# Fitting a minibinder to the strands and helices of an epimerase

An exposed protein strand poses a double chemical problem: its backbone needs hydrogen-bond partners, while its side chains need neighbors of suitable size and polarity. This site on ribulose-phosphate 3-epimerase from Spiroplasma offered two such strands, flanked by helices and bearing a mixture of oily and polar groups.

Target sequence: MNKKFLLTPSIYCADTTNFYTEIKKLQTIGINWIHFDVMDGVFVQNYGLGPKQLNDIKKHYPNLTIDVHIMGINLFNKLPLFVQADYITFHWASVKDYQEANELITIIKQQHCKVGIALDLLNDIFEISDLLPRIDLITIMAIKPGFVGQSFEPIVWQKIKKIKILKQ

Starting minibinder, 75 residues: MKKKEFLEFLKEASKRAEEIIEVLGIDDDKPDFSLSVEDDDGLIQIEFEVEKDEDGEYDFSGLANPELILDDDEN

Computed backbone of the complex, before any changes:
């Protein structure tokens, strides 16, 4: 079935000592896409997964779609480590300006990865409107990265409406 | 995507999240999920957490609020 809607956990929530089995379990319920959280302890006060785990997962599951979400700074040094990803997403909040964002987008595309930009609750989609034609994925953080759930539906819907307007 | 379709998708996402929690045996207090939606304008991803309530059950009420469906969808 060609699904337009997919829910997957961050693989960080799985048993990190046994990703081989955890991913196989996800596949039994029709999931062949994982969200891969990289947290550098600076952008957010937590540590996520690293490039060794990405590469090992891709070795065992070469057809698995992996979207790498980098919650970190110093992105020029980090991006080359994750080029086995299908998508590489960085936070708008982690870059200085449009020039830096455009340089990162170019680097990601040169590595044959698709490009994502993540917006937190405080970011307005209009801040990245000129970047939209160059990216493949927009991530809306319904909460602050690495922290507590809150009711998010009205805020997320408003951001989706703005995206639709900007892309027309 | 219309607002009604988005809200129906959020309801389906809560059922899917419960299935994933069971399949992986997730016991985290605030497991994190990624909801990917592809429509005519591209791929949108929503990253969110669910939270355990006092009884140890995961609370999905933050995913959908039907009272917000009735805002003017044509604006």
């Amino acid at each position: 079935m060609n699904k337009k809607f997919l829910l997957t956990p961050s693989i960080y929530c799985a048993d990190t000592t046994n990703f081989y089995t955890e991913i196989k379990k996800l596949q039994t319920i029709g999931i062949n896409w994982i969200h891969f959280d990289v947290m550098d302890g600076v952008f957010v006060q937590n540590y996520g997964l690293g490039p060794k785990q990405l590469n090992d997962i891709k070795k065992h599951y070469p057809n698995l779609t992996i979207d790498v979400h980098i919650m970190g700074i110093n992105l020029f040094n980090k991006l080359p480590l994750f080029v086995q990803a299908d998508y590489i997403t960085f936070h708008w909040a982690s870059v200085k300006d449009y020039q830096e964002a455009n340089e990162l987008i170019t680097i990601i595309k040169q590595q044959h990865c698709k490009v994502g930009i993540a917006l937190d609750l405080l970011n307005d989609i209009f801040e990245i409107s000129d970047l939209l034609p160059r990216i493949d994925l927009i991530t809306i953080m319904a909460i602050k990265p690495g922290f507590v759930g809150q009711s998010f539906e009205p805020i997320v819907w408003q951001k989706i409406k703005k995206i639709k307007i900007l892309k027309q | 995507m219309k607002k009604k379709e988005f809200l129906e998708f959020l309801k389906e996402a809560s059922k899917r999240a419960e299935e994933i929690i069971e399949v992986l045996g997730i016991d985290d207090d605030k497991p994190d999920f990624s909801l990917s939606v592809e429509d005519d304008d591209g791929l949108i991803q929503i990253e969110f957490e669910v939270e355990k309530d006092e009884d140890g059950e995961y609370d999905f009420s933050g995913l959908a609020n039907p009272e917000l469906i009735l805002d003017d969808d044509e604006n």

The binder met the site mainly with a helix and two strands. All structures and binding effects described here were computed, and would need confirming by experiment.

Each round applied several swaps to the working design, the best found up to that point. Swapped residues belong to the binder, and the partners they touch belong to the target.

## Round 1: I20V/D32E/G62Q

In the binder helix, Ile20 lay against target Leu7, Thr8, Pro9 and Ile31. Asp32, on the first strand, paired with the backbone of Ser10, and Gly62, in a loop, grazed Ser151, Phe152 and Glu153.

Computed binding went up, and this became the working design. Val20 settled against Pro9 and Leu26. Glu32 kept the pairing and added packing with Ser10 and Ile143, though still near the like-charged Asp37, while Gln62 made a backbone hydrogen bond to Phe152. The added contacts probably helped, but no swap could be credited alone.

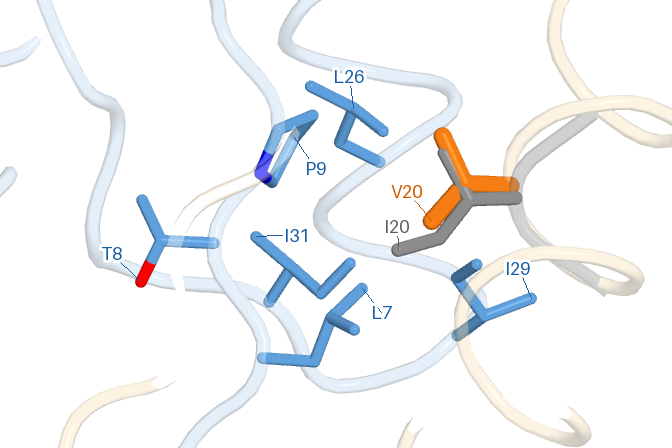
I20V among target Leu7, Pro9, Leu26 and Ile31, with the old side chain gray, the new one orange and target residues blue. Throughout, dashed lines are the polar contacts of just the one model drawn; only those that persist from model to model count as bonds in the text.

## Round 2: L7N/E12V/V20W

Along the binder helix, Leu7 touched target Glu153, Glu12 touched Phe5, and Val20 met Pro9 and Leu26.

The calculation strongly disfavored the set. Asn7 and Val12 held no lasting contacts, and although Trp20 also reached Ile31, the binder shifted. The indole may have been too bulky to let the helix seat as before.

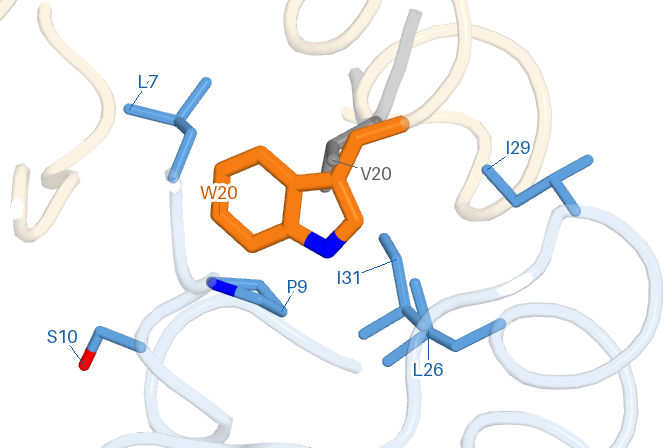
V20W beside target Pro9, Leu26 and Ile31.

## Round 3: S36V/E47V

Ser36 paired with the backbone of target Leu6. On the second strand, Glu47 hydrogen-bonded to His35 and His69 and touched Met141, with Asp37 nearby.

The pair was computed to be favorable and joined the working design. Both valines kept their backbone bonds, with Val36 touching Trp33 and Val47 touching Met141. Valine suits strands, and removing a carboxylate near target Asp37 may have outweighed losing the histidine bonds.

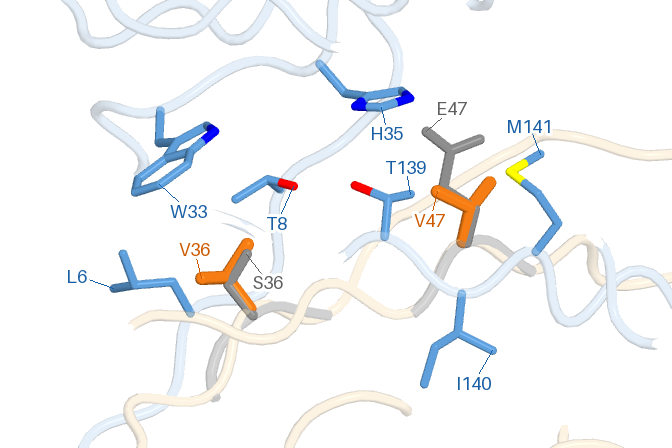
S36V/E47V with target Trp33, His35 and Met141.

## Round 4: A13P/N65F

Ala13, in the helix, only brushed target Phe5 and Leu7, as loop residue Asn65 did Ser151.

Computed binding went down, although Pro13 reached Phe5 and Phe65 reached Trp157. Proline lacks the amide hydrogen that a helix relies on, which might explain why the binder's Met1 and Lys3 lost their packing on Ile160 and Trp157.

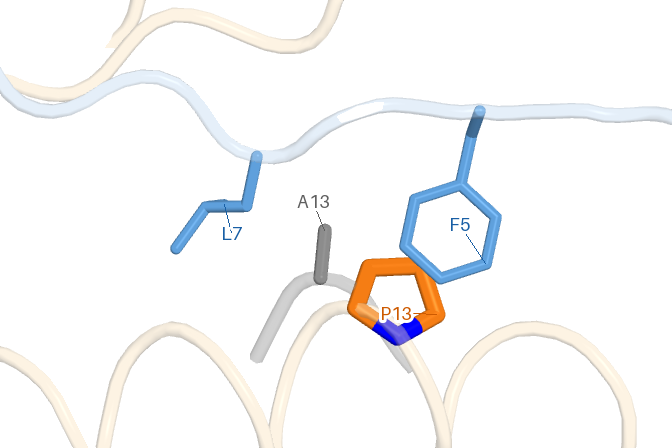
A13P near target Phe5 and Leu7.

## Round 5: F6E/Q45L/A64E

Phe6, in the helix, nestled among target Glu153, Val156, Trp157 and Ile160. Gln45, on the second strand, hydrogen-bonded to His35, Asp67 and Thr139, while Ala64 skimmed Ser151 and Glu153.

These swaps were disfavored by the calculation. Neither glutamate found a steady partner, and Leu45 kept its packing and backbone pairing without the side-chain bonds. Both an aromatic anchor and a polar network were lost, and either could have been responsible.

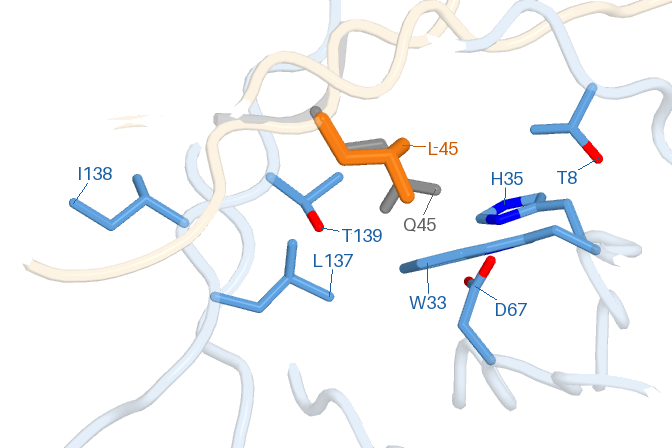
Q45L with target His35, Asp67 and Thr139.

## Round 6: F9M/V36T

Phe9 leaned from the helix onto target Phe5, and Val36 touched Trp33 while pairing with Leu6.

Computed binding was essentially unchanged, so the working design stayed. Met9 still met Phe5, and Thr36 kept the pairing but let go of Trp33. This suggested that neither a ring at position 9 nor that particular Trp33 contact was essential.

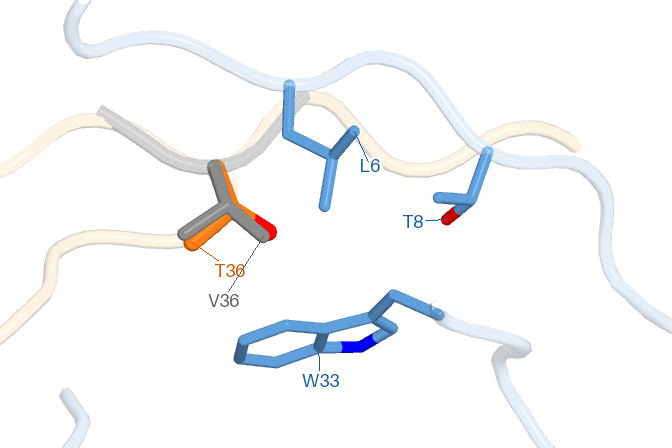
V36T beside target Leu6, Thr8 and Trp33.

## Round 7: L43Y/Q45L/I46L

On the second strand, Leu43 fitted against target Trp33, Tyr87 and Leu137, Gln45 bonded to His35, Asp67 and Thr139, and Ile46 touched Phe152 and Val156.

The combination was computed to be unfavorable. Tyr43 lost Leu137, Leu45 lost the side-chain hydrogen bonds, and Leu46 exchanged Phe152 for Ile140. Since the strand stayed paired, poorer side-chain matching was the likely cause.

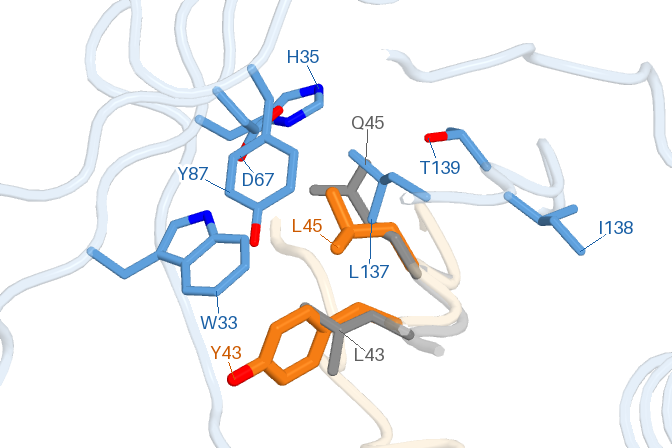
L43Y/Q45L with target Trp33, Asp67, Tyr87 and Leu137.

## Round 8: V36E/Q45L/V47E

Val36 touched target Trp33, Val47 touched Met141, and Gln45 held its network around Asp67.

Computed binding fell. Glu36 hydrogen-bonded to Thr8 and Trp33, and Glu47 to His35 and His69, but they sat near Asp67 and Asp37 respectively. Charge repulsion, together with the polar bonds that Leu45 could not make, plausibly outweighed those gains.

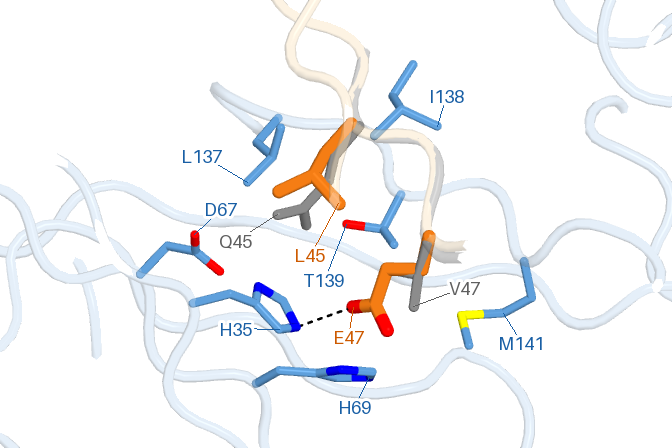
Q45L/V47E among target His35, Asp67, His69 and Met141.

## Round 9: R16F/L35W/D41G

Arg16, in the helix, lay along target Leu7 and hydrogen-bonded to the backbone of Ile29. Leu35, on the first strand, touched Phe5, and loop residue Asp41 engaged Lys167.

Here computed binding dropped steeply. Phe16 and Trp35 both met Leu7, but the bond to Ile29 vanished and Gly41 had no stable partner. Lost hydrogen bonds and crowding by two large rings may both have contributed.

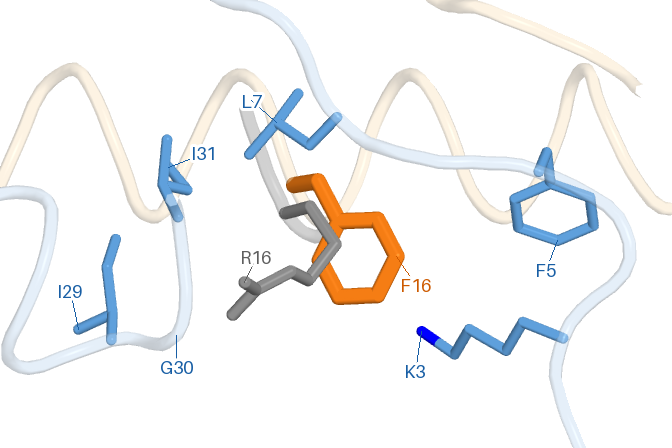
R16F near target Leu7 and Ile29.

## Round 10: A17L/S34N/I44K

Ala17, in the helix, touched target Leu7. On the strands, Ser34 bonded to Thr8 through backbone and hydroxyl, and Ile44 met Ile160 and Ile163.

The calculation disfavored this variant. Leu17 stayed on Leu7, Asn34 lay against Thr8 and His35 without replacing the hydroxyl's bond, and Lys44 remained by the two isoleucines. Placing a charge in such oily surroundings was probably costly.

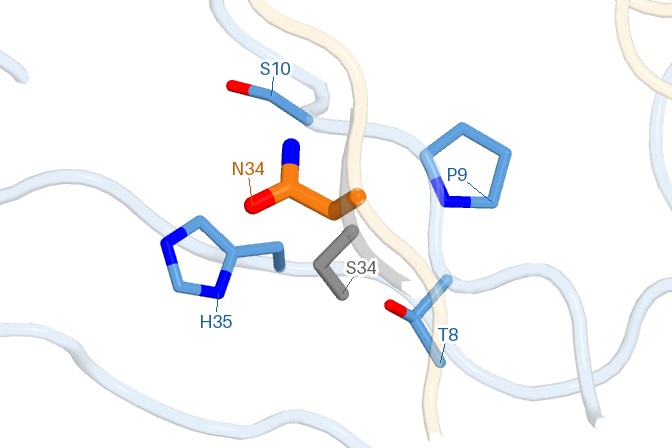
S34N beside target Thr8 and His35.

## Round 11: L10F/F33K/Q45M

Leu10, in the helix, contacted target Phe152 and Glu153. Phe33, on the first strand, covered Leu7 and Pro9, and Gln45 bonded to His35, Asp67 and Thr139.

The set was computed to be highly unfavorable. Phe10 and Lys33 both lost steady contact, while Met45 packed without side-chain hydrogen bonds. Uncovering two hydrophobic patches while also breaking the polar network could explain the size of the drop.

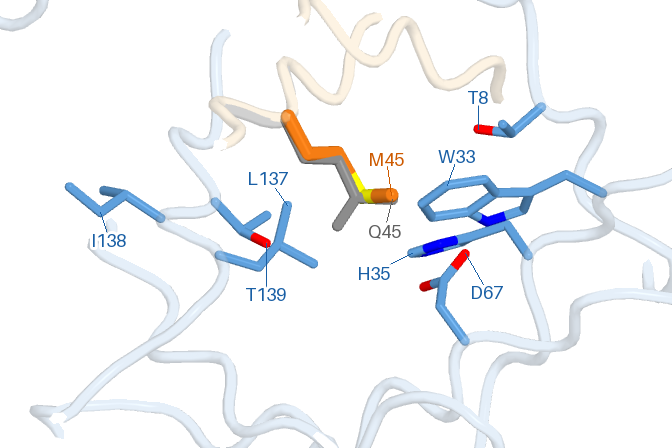
Q45M with target His35, Asp67, Leu137 and Thr139.

## Round 12: A13L/D40Q/L43I

Ala13 scarcely reached target Phe5 and Leu7, loop residue Asp40 formed a salt bridge with Lys3, and Leu43 met Trp33, Tyr87 and Leu137.

Computed binding went down, and the binder moved. Leu13 reached Leu7, Gln40 traded the salt bridge for contact with target Met1, and Ile43 lost Trp33 and its backbone bond to Asp136. The missing charge pair and altered branching were both plausible causes.

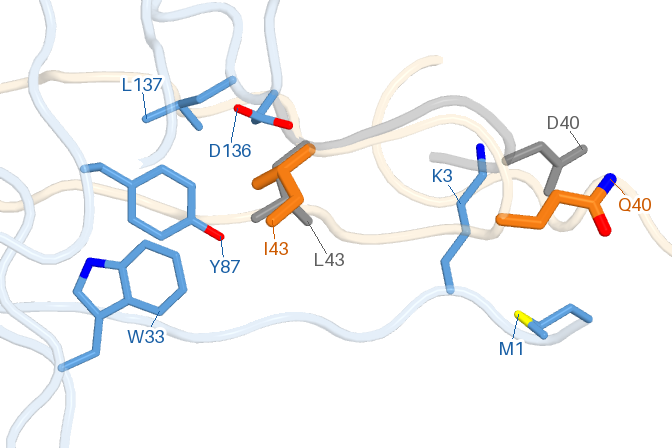
D40Q/L43I with target Met1, Lys3, Trp33 and Tyr87.

## Round 13: A17M/S34T/Q45G

Ala17 touched target Leu7 and Ser34 bonded to Thr8. Besides its polar bonds, Gln45 lay against Leu137 and Thr139.

This set was disfavored by the calculation. Met17 kept Leu7, Thr34 turned its hydroxyl to His35, and Gly45 retained only backbone pairing. Glycine probably left a gap and made the strand less stable.

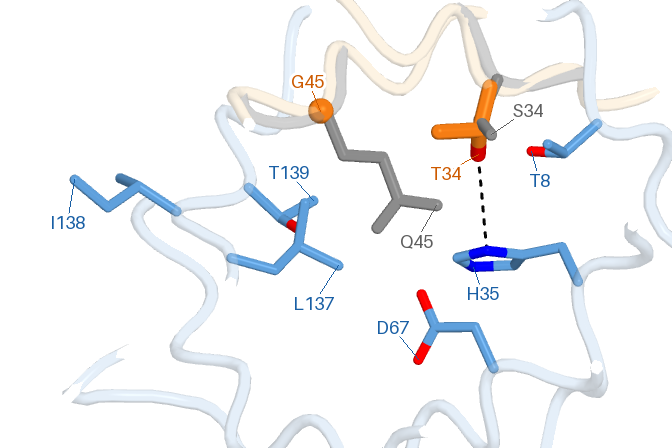
S34T/Q45G among target Thr8, His35, Asp67 and Thr139.

## Round 14: A13V/L43R

Ala13 sat at the fringe of target Phe5 and Leu7, while Leu43 occupied the patch formed by Trp33, Tyr87 and Leu137.

The pair lowered computed binding. Val13 touched Phe5, and Arg43 hydrogen-bonded to Tyr87 but lost Leu137 and the pairing with Asp136. Its positive charge also approached target Lys114, a likely further penalty.

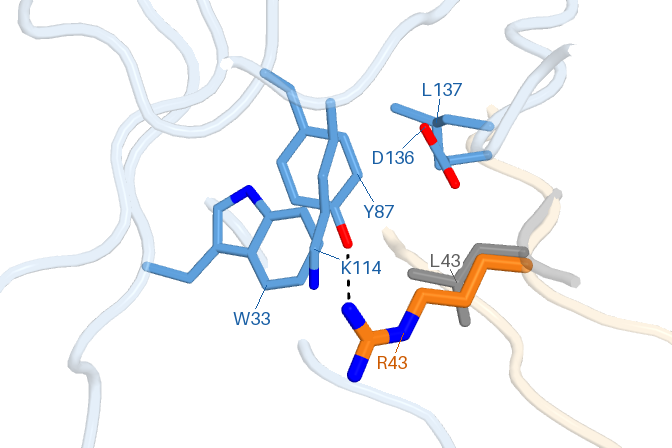
L43R near target Trp33, Tyr87 and Lys114.

## Round 15: F9L/L43V/E49P

Phe9 touched target Phe5. At opposite ends of the second strand, Leu43 met Trp33, Tyr87 and Leu137, and Glu49 met Ile143.

The swaps were computed to be unfavorable. Leu9 kept Phe5, Val43 lost both aromatic partners, and Pro49 moved to Lys144. Valine seemed too short to span the patch, and proline may have disturbed the strand.

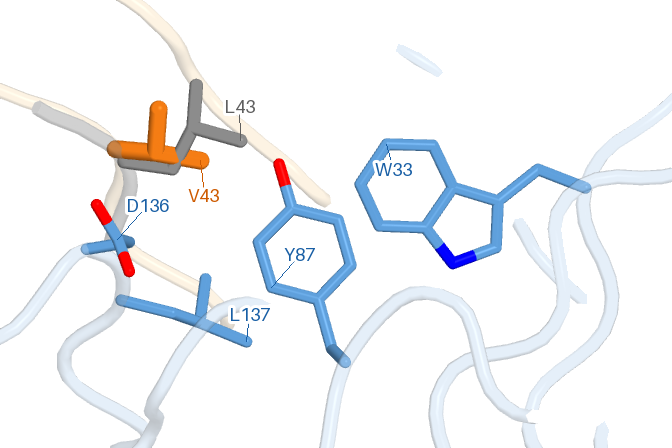
L43V with target Trp33, Tyr87 and Leu137.

## Round 16: R16I/L24D/V36L

Arg16 engaged target Leu7 and Ile29. Farther along the helix, Leu24 rested against Glu22, Lys25 and Leu26, while on the first strand Val36 touched Trp33.

Computed binding went down sharply, and the binder changed position. Leu36 gained packing with Leu6 and Thr8, but Ile16 touched only Ile31, and Asp24 brought its charge close to Glu22. Repulsion and the lost bond to Ile29 probably unseated the helix.

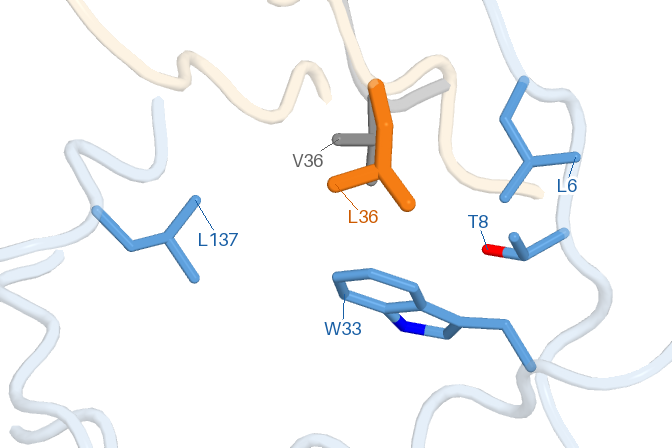
V36L beside target Leu6, Thr8 and Trp33.

## Round 17: A17E/L63F

Ala17 touched target Leu7, and loop residue Leu63 lay on Phe152 with a backbone bond to Glu153.

The calculation disfavored the pair. Both new side chains kept their packing partners, but Phe63 lost the backbone bond, and binder Glu32 came unpaired from Ser10. A carboxylate against the nonpolar Leu7 may also have carried a cost.

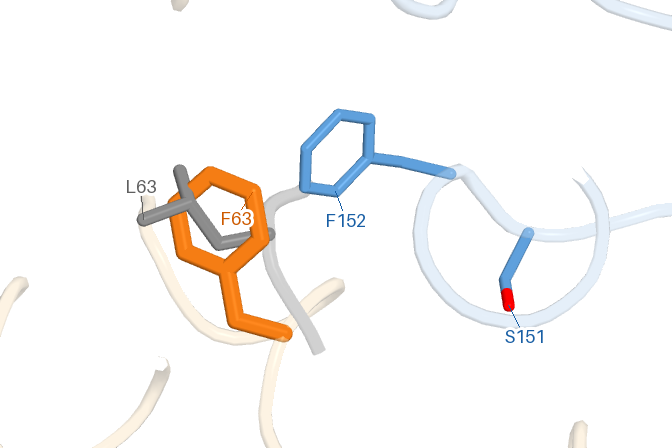
L63F near target Ser151 and Phe152.

## Round 18: F9L/S34E

Phe9 rested on target Phe5, and Ser34 offered its hydroxyl to Thr8.

Computed binding declined. Leu9 retained Phe5, while Glu34 spread across Thr8, Ser10 and His35 and bonded to the Ser10 backbone. It also neared Asp37, and the binder's Glu32 lost its pairing with Ser10, suggesting both repulsion and local disruption.

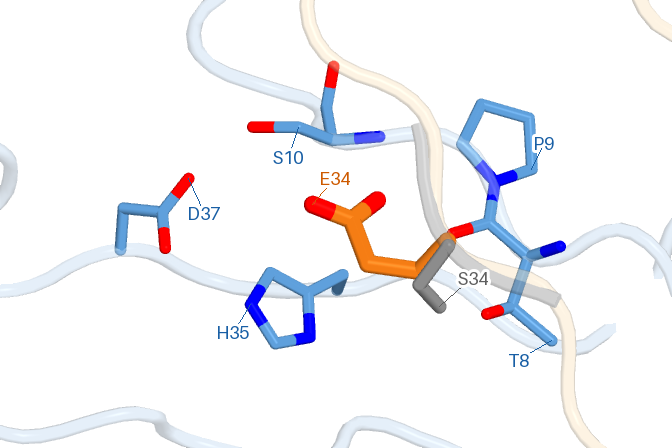
S34E with target Thr8, Ser10, His35 and Asp37.

## What the target asked of a binder

The best design overall came from round 3. It carried I20V/D32E/S36V/E47V/G62Q and was predicted to bind better than the start, with a confidently modelled interface.

Final sequence: MKKKEFLEFLKEASKRAEEVIEVLGIDDDKPEFSLVVEDDDGLIQIVFEVEKDEDGEYDFSQLANPELILDDDEN

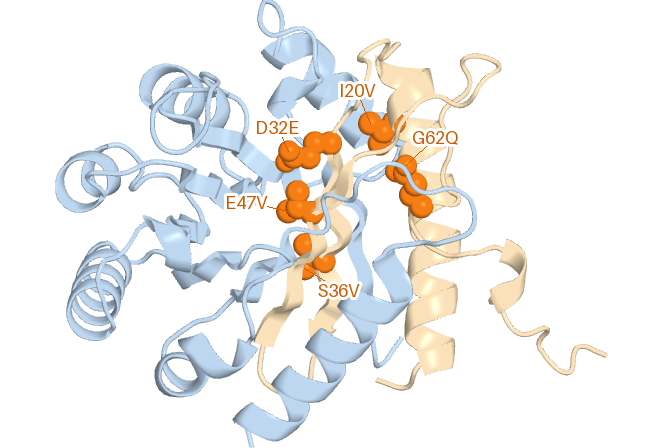
The final complex, with the target pale blue, the binder pale orange and side chains that differ from the start as orange spheres.

Because swaps always came in groups, the preferences at single positions remained inferences. The predictions favored two binder strands paired with the target backbone, one along Lys4 to Ser10 and the other along Asp136 to Ala142. On those strands, they favored a small hydroxyl at 34, leucine at 43 to span target Trp33, Tyr87 and Leu137, and glutamine at 45 to satisfy target His35, Asp67 and Thr139. Compact, uncharged side chains suited 36 and 47, and nonpolar ones suited 33 and 44.

On the binder helix, the favored pattern was hydrophobic Phe6, Leu10 and Leu24, small residues at 13, 17 and 20, and Arg16 reaching the target backbone. The predictions argued against adding acids near target Glu22, Asp37 or Asp67, putting charges on oily patches, and introducing proline into the helix or strands. Extra contacts seldom raised computed binding when they came at the cost of an existing anchor.